The target is a tyrosine--tRNA ligase SYY-like C-terminal domain-containing protein from an Acidimicrobiales bacterium.

Target sequence, possibly a single domain: MELSRRRSFSADALDADDSLVDVLAQTGLCSSRGDARRTLAGGGIRINGERVPDGMTALPSGSAVDGRFVLLQKGKRQRHLLIID

Starting antibody Fv (chains numbered sequentially; H: and L: mark heavy and light residues, unprefixed residues are the target's): VH: QVQLQESGPGLVKPSETLSLTCTVSGGSIRIPNYYWGWIRQPPGKGLEWIGSIDYRGSAYYNPSLKSRVTISVDTSKNQFSLKMNSMTAADTAVYYCARGWTSDGDDDEPSAPSGFYYWGQGTLVTVSS VL: QSALTQPPSVSGAPGQRVAISCTGSSANINADNSVHWYQQLPRTAPKLLIYGSSLRVSGVPDRFSGSQSGTSASLVITGLQPEDEADYFCQSRDTSGAYVVFGTGTKVTVL

Predicted starting complex, target first:
């Protein structure tokens, strides 16, 4: 499992437009913001094991386990653990 | 943004067949990992899933309705449809079309949707003589 | 196939907390599946509120939260507002993956 930390990603950005697109690109799970949008539109992204419905582009509030940890997945094998500060 | 709109008659006589169409706009019906569903709600009552279909024509149905329901897709018109035979007064309801997302593990196998995000506005169908 | 069981109604004063339970058989709610929640305002289509048991749809106020444990799920509304008066439905997909199962629905009344 590949782990990553986002010191600049604050809880204030949760639910912001495109925050999930941004974090998918910034972590390298998607190669670009365009790749992130296409992947989301095709149902290829999961948060904590749940598929993100219908191309939603915001990282939802309530996603952080223990208030800090979000597991992002692309397809079957690629994943990153996001740290919320 | 994907939008769904139901169309069809608002009044059906007992024993006749209901035929509804859902027109999809703002997105293609030819998209994998999504399912196109019908849900109904009798007045003052709860939601009942009727069935769903993917763009290739693979369908799942509520077992209590399966013998009288056919869901079909027309990708050239960006539409999917519901036919329900042998209508009775108990079938009076608001009928919704909706797009459902899949869950992990069913990318290659047909399944019912996990849940529904885009819904049509609904159309009331009354069964009356 | 059985509906998921919800209380028919719950009520609270503005600012209070209400909770809506959703229970099912182990085939309908378990550790391997998710429970989704819909809000239905009068004369409108259901609107997805919570998916994946706890993930809030963008634009839904953070006073709404969801959880799941065992064969039960819960929707909690804190800081209850008059506009929260609506019907609420839980929904799952059974373990076989063949059936969508809705809850019986709960009317929330704001006193």
């Amino acid at each position: 499992m590949e782990l990553s930390r986002r010191r600049s990603f604050s809880a204030d950005a949760l639910d912001a437009d495109d925050s999930l697109v941004d974090v998918l690109a910034q972590t390298g799970l998607c190669s670009s913001r365009g790749d992130a949008r296409r992947t989301l539109a095709g149902g290829g992204i999961r948060i904590n094991g749940e598929r993100v419905p219908d191309g939603m582009t915001a990282l939802p509030s309530g996603s952080a386990v223990d208030g800090r940890f979000v597991l992002l997945q692309k397809g079957k094998r690629q994943r990153h653990l996001l740290i919320i500060d | 943004q994907v939008q769904l709109q139901e169309s069809g008659p608002g009044l059906v006589k007992p024993s006749e067949t209901l035929s509804l169409t859902c027109t999809v706009s703002g997105g293609s019906i030819r998209i994998p990992n999504y399912y196109w569903g019908w849900i109904r709600q009798p007045p003052g009552k709860g939601l009942e899933w009727i069935g769903s279909i993917d763009y290739r024509g693979s369908a799942y149905y509520n077992p209590s309705l399966k013998s009288r329901v056919t869901i079909s897709v027309d990708t050239s018109k960006n539409q999917f449809s519901l036919k329900m035979n042998s209508m009775t007064a108990a079938d009076t309801a608001v009928y919704y079309c909706a797009r459902g997302w899949t869950s992990d593990g069913d990318d290659d196998e047909p399944s019912a949707p996990s849940g529904f995000y885009y819904w049509g506005q609904g159309t009331l169908v009354t069964v009356s003589s | 196939q059985s509906a998921l069981t919800q209380p028919p109604s719950v009520s609270g004063a503005p600012g209070q907390r209400v909770a809506i339970s959703c229970t099912g058989s182990s085939a309908n709610i378990n550790a391997d599946n998710s429970v989704h929640w819909y809000q239905q305002l009068p004369r409108t289509a259901p609107k997805l509120l919570i998916y994946g048991s706890s993930l809030r749809v963008s634009g839904v106020p953070d006073r709404f939260s969801g959880s799941q444990s065992g064969t039960s799920a819960s929707l909690v509304i804190t800081g209850l507002q008059p506009e929260d008066e609506a019907d609420y439905f839980c929904q799952s997909r059974d373990t076989s993956g063949a059936y969508v199962v809705f809850g019986t629905g709960t009317k929330v009344t704001v006193l």

All structures and binding outcomes here are computed predictions, and none has been measured.

Is the mutant with H:p.Tyr118Phe, L:p.Ser34Arg, L:p.Tyr51His and L:p.Ser54Ile a stronger binder than the starting design? H:Tyr118 packs on Asp54, L:Ser34 hydrogen-bonds to Glu50, L:Tyr51 lies against Glu50, Pro53 and Met56, and L:Ser54 grazes Ser61 and Gly62.

Prediction: No, far weaker. No reliable pose emerges. Disturbing two partners of Glu50 together may be costly.

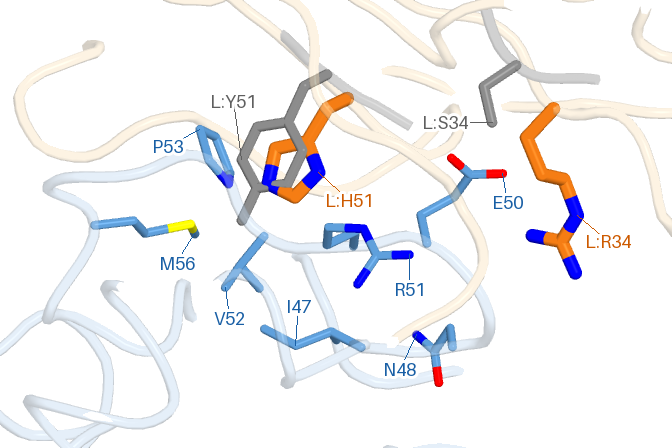
L:p.Tyr51His and L:p.Ser34Arg near Glu50, Pro53 and Met56, with old side chains gray, new ones orange and target residues blue. In every panel, a dashed line is a polar contact in that particular model; the discussion ignores those that don't recur across predictions.

Do H:p.Tyr34Ser and L:p.Tyr51Val leave the target bound more firmly? H:Tyr34, in CDR-H1, hydrogen-bonds to the backbone of Ala41 and Asp54 and packs on Asp54. L:Tyr51 is the framework residue against Pro53.

Prediction: No, less firmly. The placement is uncertain, but small side chains probably cannot cover what these rings do.

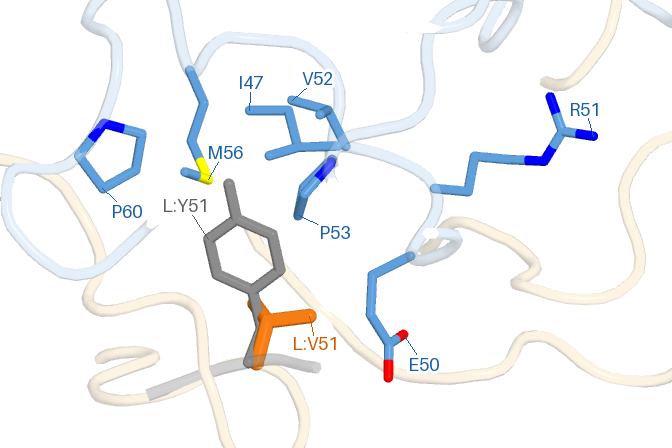
L:p.Tyr51Val beside Glu50, Pro53 and Met56.

Would H:p.Tyr34Ile and H:p.Asp104Tyr help or hurt? H:Tyr34 bonds to the target's backbone, and H:Asp104, in CDR-H3, forms a salt bridge with Arg46.

Prediction: Hurt, with no dependable pose. Isoleucine's side chain cannot hydrogen-bond, and tyrosine may crowd Arg46.

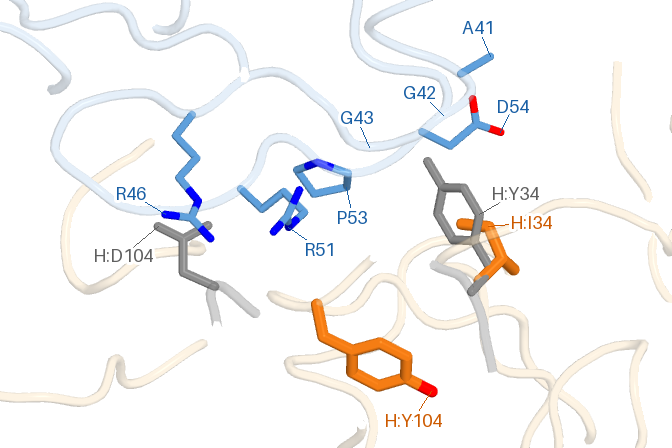
H:p.Tyr34Ile and H:p.Asp104Tyr with Ala41, Arg46 and Asp54.

Is binding preserved, improved or reduced following H:p.Pro32Lys, H:p.Tyr34Ser, H:p.Asp104Gln and L:p.Ser54Lys? H:Pro32 brushes Gly42 and L:Ser54 brushes Ser61 and Gly62, while H:Tyr34 and H:Asp104 engage Asp54 and Arg46 respectively.

Prediction: Greatly reduced. The complex is too uncertain to read, though losing both a ring and a rigid proline could loosen CDR-H1.

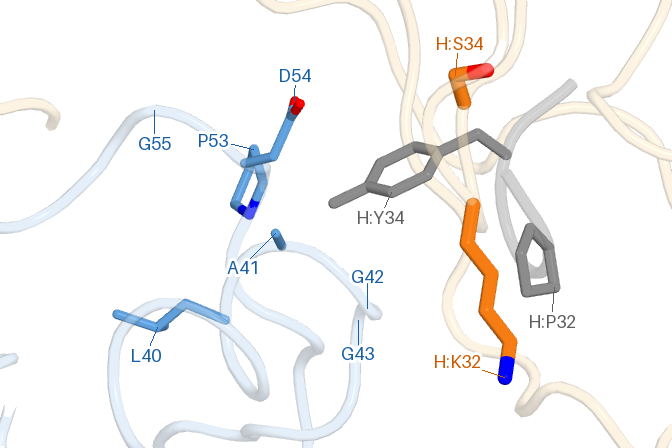
H:p.Tyr34Ser and H:p.Pro32Lys near Ala41, Gly42 and Asp54.

Are H:p.Tyr34Ile, H:p.Asp104Phe and L:p.Ser53Ala worth making? The heavy-chain residues make polar contacts with Ala41, Asp54 and Arg46, whereas L:Ser53 has no lasting contact.

Prediction: Probably not; binding falls sharply, and no convincing pose forms. Hydrophobic side chains may suit these polar partners poorly.

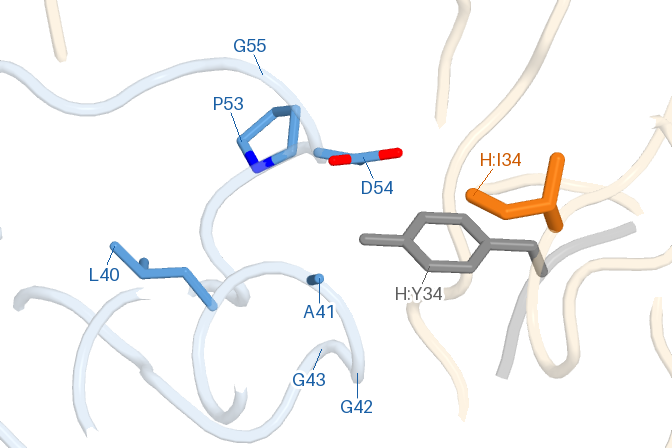
H:p.Tyr34Ile beside Ala41 and Asp54.

Is the mutant with L:p.Gly52Asn and L:p.Ser58Asn a stronger binder? In CDR-L2, L:Gly52 just reaches Glu50, and L:Ser58 skims Asp15 and Ala58.

Prediction: No, far weaker, with an unsettled pose. Such light contacts do not explain the loss; perhaps the loop needs glycine's flexibility.

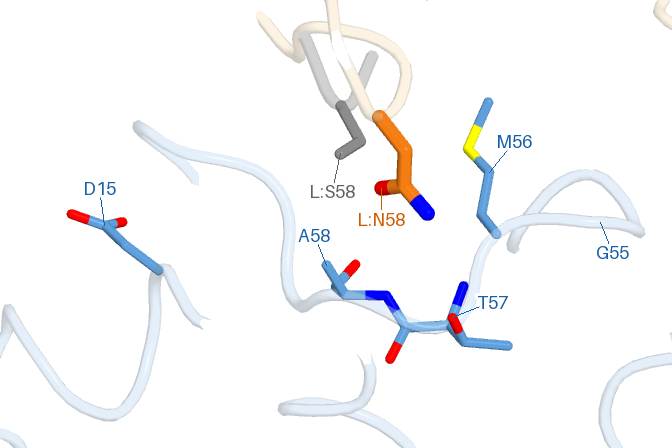
L:p.Ser58Asn near Asp15 and Ala58.

Do H:p.Ile31Val, L:p.Ser54Lys and L:p.Leu55Ile give a firmer hold? H:Ile31 grazes Ala41, L:Ser54 grazes Ser61 and Gly62, and L:Leu55 rests on Ile47, Glu50, Pro60 and Ser63.

Prediction: No, a looser one. The model cannot place the antibody reliably. Added length or branching near the backbone may fit CDR-L2 badly.

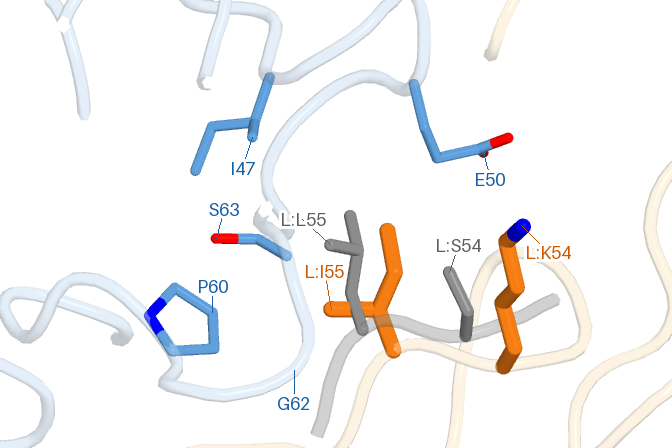
L:p.Leu55Ile and L:p.Ser54Lys near Ile47, Pro60 and Gly62.

Would H:p.Ile31Thr, H:p.Ser103Arg, H:p.Asp107Ser and L:p.Tyr51His help or hurt? H:Ile31 skims Ala41, H:Ser103 skims Arg51, H:Asp107 forms a salt bridge with Arg51, and L:Tyr51 covers Glu50, Pro53 and Met56.

Prediction: Hurt badly, leaving no trustworthy pose. The new arginine may repel Arg51, and histidine offers less packing surface than tyrosine.

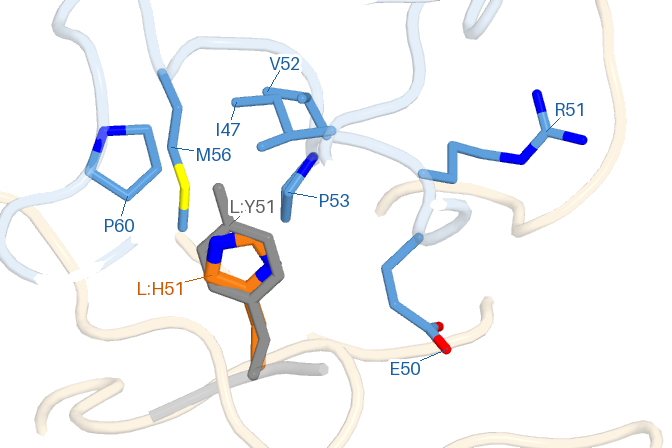
L:p.Tyr51His beside Glu50, Pro53 and Met56.

Is binding preserved, improved or reduced following H:p.Thr102Glu, H:p.Tyr117Lys, L:p.Tyr51Met and L:p.Gly52Tyr? The H:Thr102 backbone bonds to Arg51, H:Tyr117 lies on Asp54 and Met56, L:Tyr51 also meets Met56, and L:Gly52 brushes Glu50.

Prediction: Greatly reduced. The binding mode is unresolved, plausibly because Met56 loses both tyrosine partners.

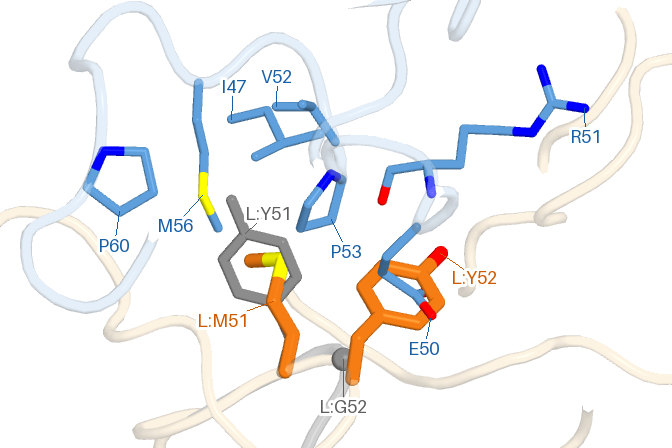
L:p.Tyr51Met and L:p.Gly52Tyr laid onto the earlier design's pose, near Glu50, Pro53 and Met56.

Is the pair H:p.Tyr117Val and L:p.Tyr51Met worth trying? Between them, these tyrosines cover Glu50, Pro53, Asp54 and Met56.

Prediction: Probably not; binding drops steeply, with no credible pose. Both replacements are hydrophobic, which suggests that the rings' broad, flat shape matters.

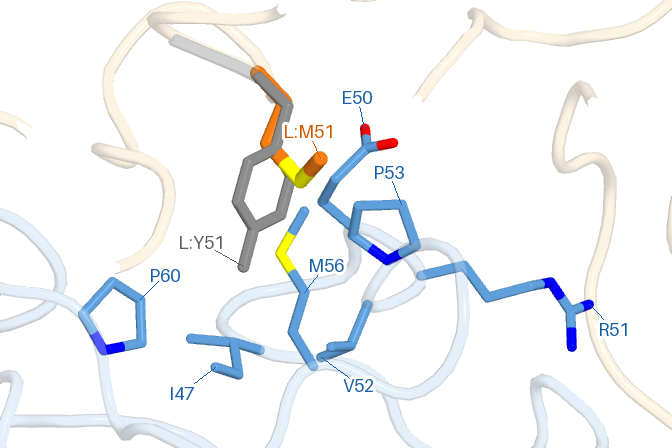
L:p.Tyr51Met laid onto the earlier design's pose, beside Pro53 and Met56.

Is the mutant with H:p.Ile31Lys, H:p.Tyr34His and L:p.Leu55Gly a stronger binder than the best design so far, still the starting one? H:Ile31 grazes Ala41, H:Tyr34 bonds to the Ala41 and Asp54 backbone, and L:Leu55 packs on Ile47, Glu50, Pro60 and Ser63.

Prediction: Yes, stronger, and all three substitutions carry forward. H:Lys31 bonds to the Ala41 backbone and forms a salt bridge with Asp54. H:His34 keeps the bond to the Asp54 backbone, and H:Arg99 gains one. L:Gly55 only brushes Pro60 through Ser63. Closer polar pairing around Asp54 may outweigh the lost packing and the lost H:Asp107 salt bridge to Arg51, though no substitution is tested alone.

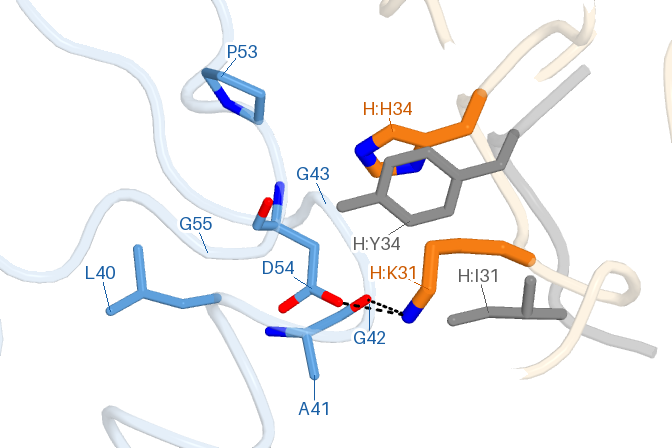
H:p.Tyr34His and H:p.Ile31Lys with Ala41 and Asp54.

Do H:p.Asp104Gly and L:p.Asn30Gly leave the target bound more firmly than this new best design does? H:Asp104 now bonds to Arg46 and Arg51 through its backbone, and L:Asn30 makes no steady contact.

Prediction: Yes, more firmly, and both are kept. H:Gly104 retains the backbone bond to Arg51, H:Thr102 now bonds to Arg51 through its side chain instead of its backbone, and L:Tyr51 gains packing on Val52. L:Gly30 stays uninvolved. Glycine may let CDR-H3 settle against the arginines, so an acid at H:104 appears dispensable.

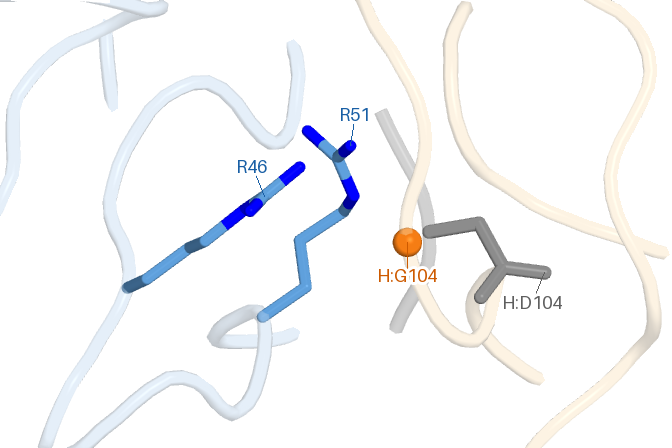
H:p.Asp104Gly beside Arg46 and Arg51.

Would H:p.His34Met, H:p.Gly105Leu, L:p.Gly55Arg and L:p.Arg56Lys help or hurt? H:His34 bonds to the Asp54 backbone, the H:Gly105 backbone bonds to Arg46 and Arg51, L:Gly55 skims Pro60 through Ser63, and L:Arg56 holds Ser61 by backbone and side chain.

Prediction: Hurt badly, and the pose becomes unreliable. Methionine lacks histidine's polar ring, and large side chains may not fit where the glycines sit.

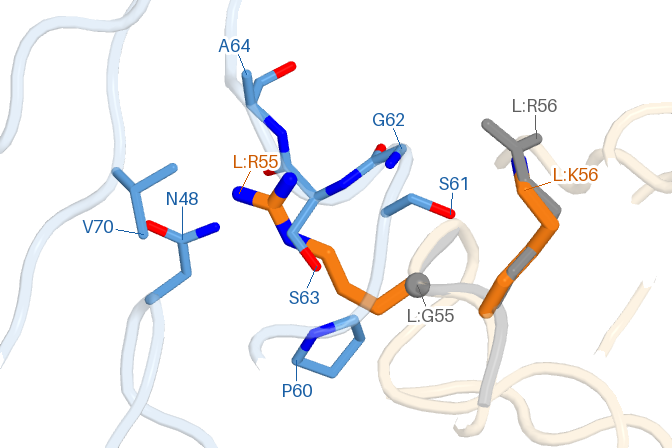
L:p.Gly55Arg and L:p.Arg56Lys laid onto the earlier design's pose, near Pro60, Ser61 and Ser63.

Is binding preserved, improved or reduced following H:p.Gly104Leu, H:p.Asp106Tyr and L:p.Ser58Asp? The H:Gly104 backbone bonds to Arg51, H:Asp106 forms a salt bridge with Lys76, and L:Ser58 grazes Asp17 and Ala58.

Prediction: Greatly reduced, with no clear placement. Likely costs include bulk at H:104, the missing charge opposite Lys76 and a new acid near Asp17.

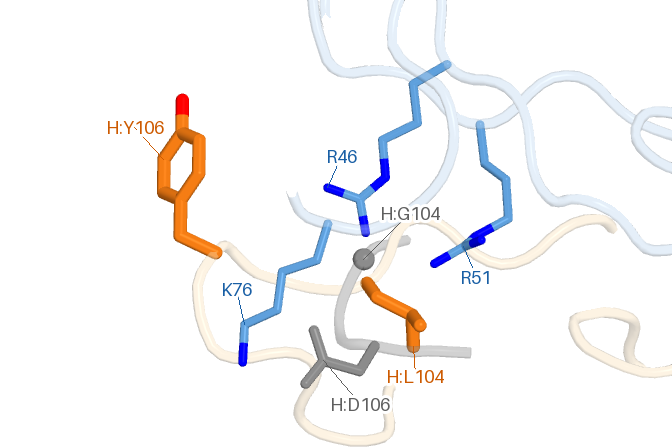
H:p.Asp106Tyr and H:p.Gly104Leu laid onto the earlier design's pose, with Arg46, Arg51 and Lys76.

Are L:p.Gly55Phe, L:p.Arg56Ser and L:p.Ser58Thr worth making? L:Gly55 lightly meets Pro60 through Ser63, L:Arg56 bonds to and packs on Ser61, and L:Ser58 skims Asp17 and Ala58.

Prediction: Probably not; binding falls a long way. L:Phe55 packs on Ile47, Glu50, Pro60 and Ser63, L:Ser56 keeps the bonds to Ser61 without the packing, and L:Thr58 touches only lightly. However, H:His34 loses Asp54 and H:Thr102 loses its bond to Arg51. Extra bulk under the light chain may shift the heavy chain away from its partners.

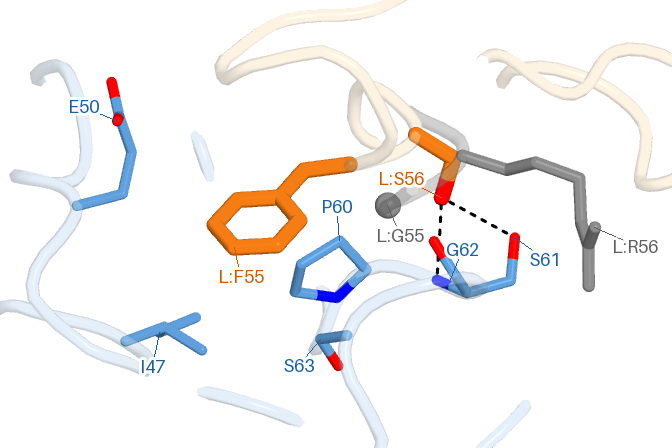
L:p.Gly55Phe and L:p.Arg56Ser against Ile47, Pro60 and Ser61.

Is the mutant with H:p.Asp54Ser, H:p.Thr102Gly, L:p.Val57Ile and L:p.Tyr99Arg a stronger binder than the best design so far? H:Thr102 hydrogen-bonds to Arg51 and L:Val57 brushes Met56, while H:Asp54 and L:Tyr99 have no lasting contact.

Prediction: Yes, stronger, and all four carry forward. H:Gly102 bonds to Arg51 through its backbone, L:Ile57 still only brushes Met56, and the other two remain uninvolved. A more pliable CDR-H3 could help, but the contacts do not account for the gain.

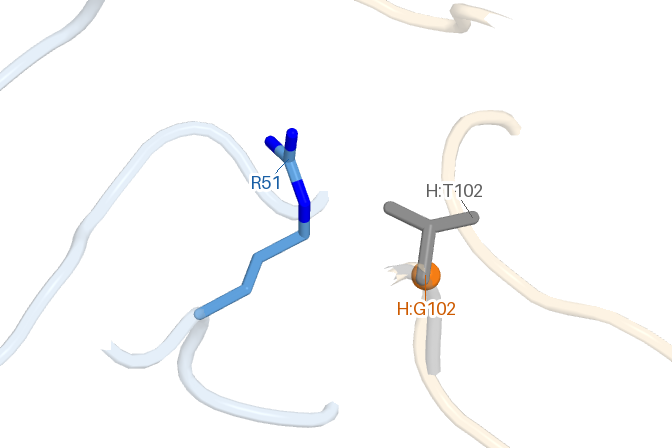
H:p.Thr102Gly beside Arg51.

Do H:p.Arg99Gly, H:p.Asp106Glu and L:p.Tyr51Ile give a firmer hold? H:Arg99 and H:Asp106 form salt bridges with Asp54 and Lys76 respectively. L:Tyr51 bonds to the Glu50 and Arg51 backbone and packs from Glu50 through Pro53 and on Met56 and Pro60.

Prediction: No, a much looser one, in a different pose. H:Gly99 has no steady contact, H:Glu106 lies on Met56, and L:Ile51 meets Asn48 and Leu71. Removing the arginine and tyrosine together probably unseats the antibody.

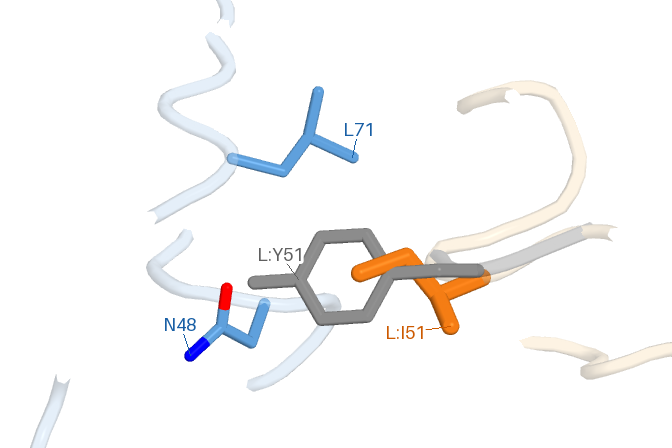
L:p.Tyr51Ile near Asn48 and Leu71, with the old binder laid onto the new pose.

The best design overall combines H:p.Ile31Lys, H:p.Tyr34His, H:p.Asp54Ser, H:p.Thr102Gly, H:p.Asp104Gly, L:p.Asn30Gly, L:p.Leu55Gly, L:p.Val57Ile and L:p.Tyr99Arg. It is predicted to bind far better than the starting design, with a confidently modelled interface.

Final sequence: VH: QVQLQESGPGLVKPSETLSLTCTVSGGSIRKPNHYWGWIRQPPGKGLEWIGSISYRGSAYYNPSLKSRVTISVDTSKNQFSLKMNSMTAADTAVYYCARGWGSGGDDDEPSAPSGFYYWGQGTLVTVSS VL: QSALTQPPSVSGAPGQRVAISCTGSSANIGADNSVHWYQQLPRTAPKLLIYGSSGRISGVPDRFSGSQSGTSASLVITGLQPEDEADYFCQSRDTSGARVVFGTGTKVTVL

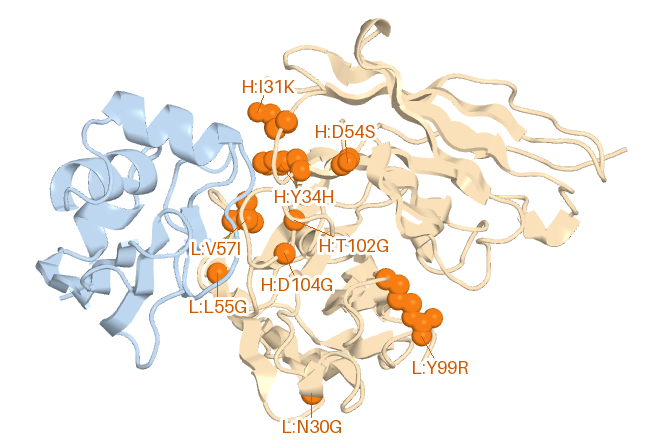
The whole final complex, with the target pale blue, the binder pale orange and side chains that differ from the start as orange spheres.

For this target, the predictions favor surrounding Asp54 with the positive charges of H:Lys31 and H:Arg99 and the polar ring of H:His34. They favor broad aromatics, L:Tyr51, H:Trp101 and H:Tyr117, over the stretch from Glu50 to Met56, with hydrogen-bond donors such as L:Ser34 and H:Ser114 facing Glu50. Arg46 and Arg51 are met by the backbone of glycines at H:102, H:104 and H:105, Lys76 by the acid of H:Asp106, and Ser61 by L:Arg56.

The predictions disfavor replacing L:Tyr51, putting serine or an aliphatic side chain at H:34, and adding bulk at H:104 or L:55, where glycine appears to fit best. Because every mutant combines substitutions, these preferences for individual positions remain inferences.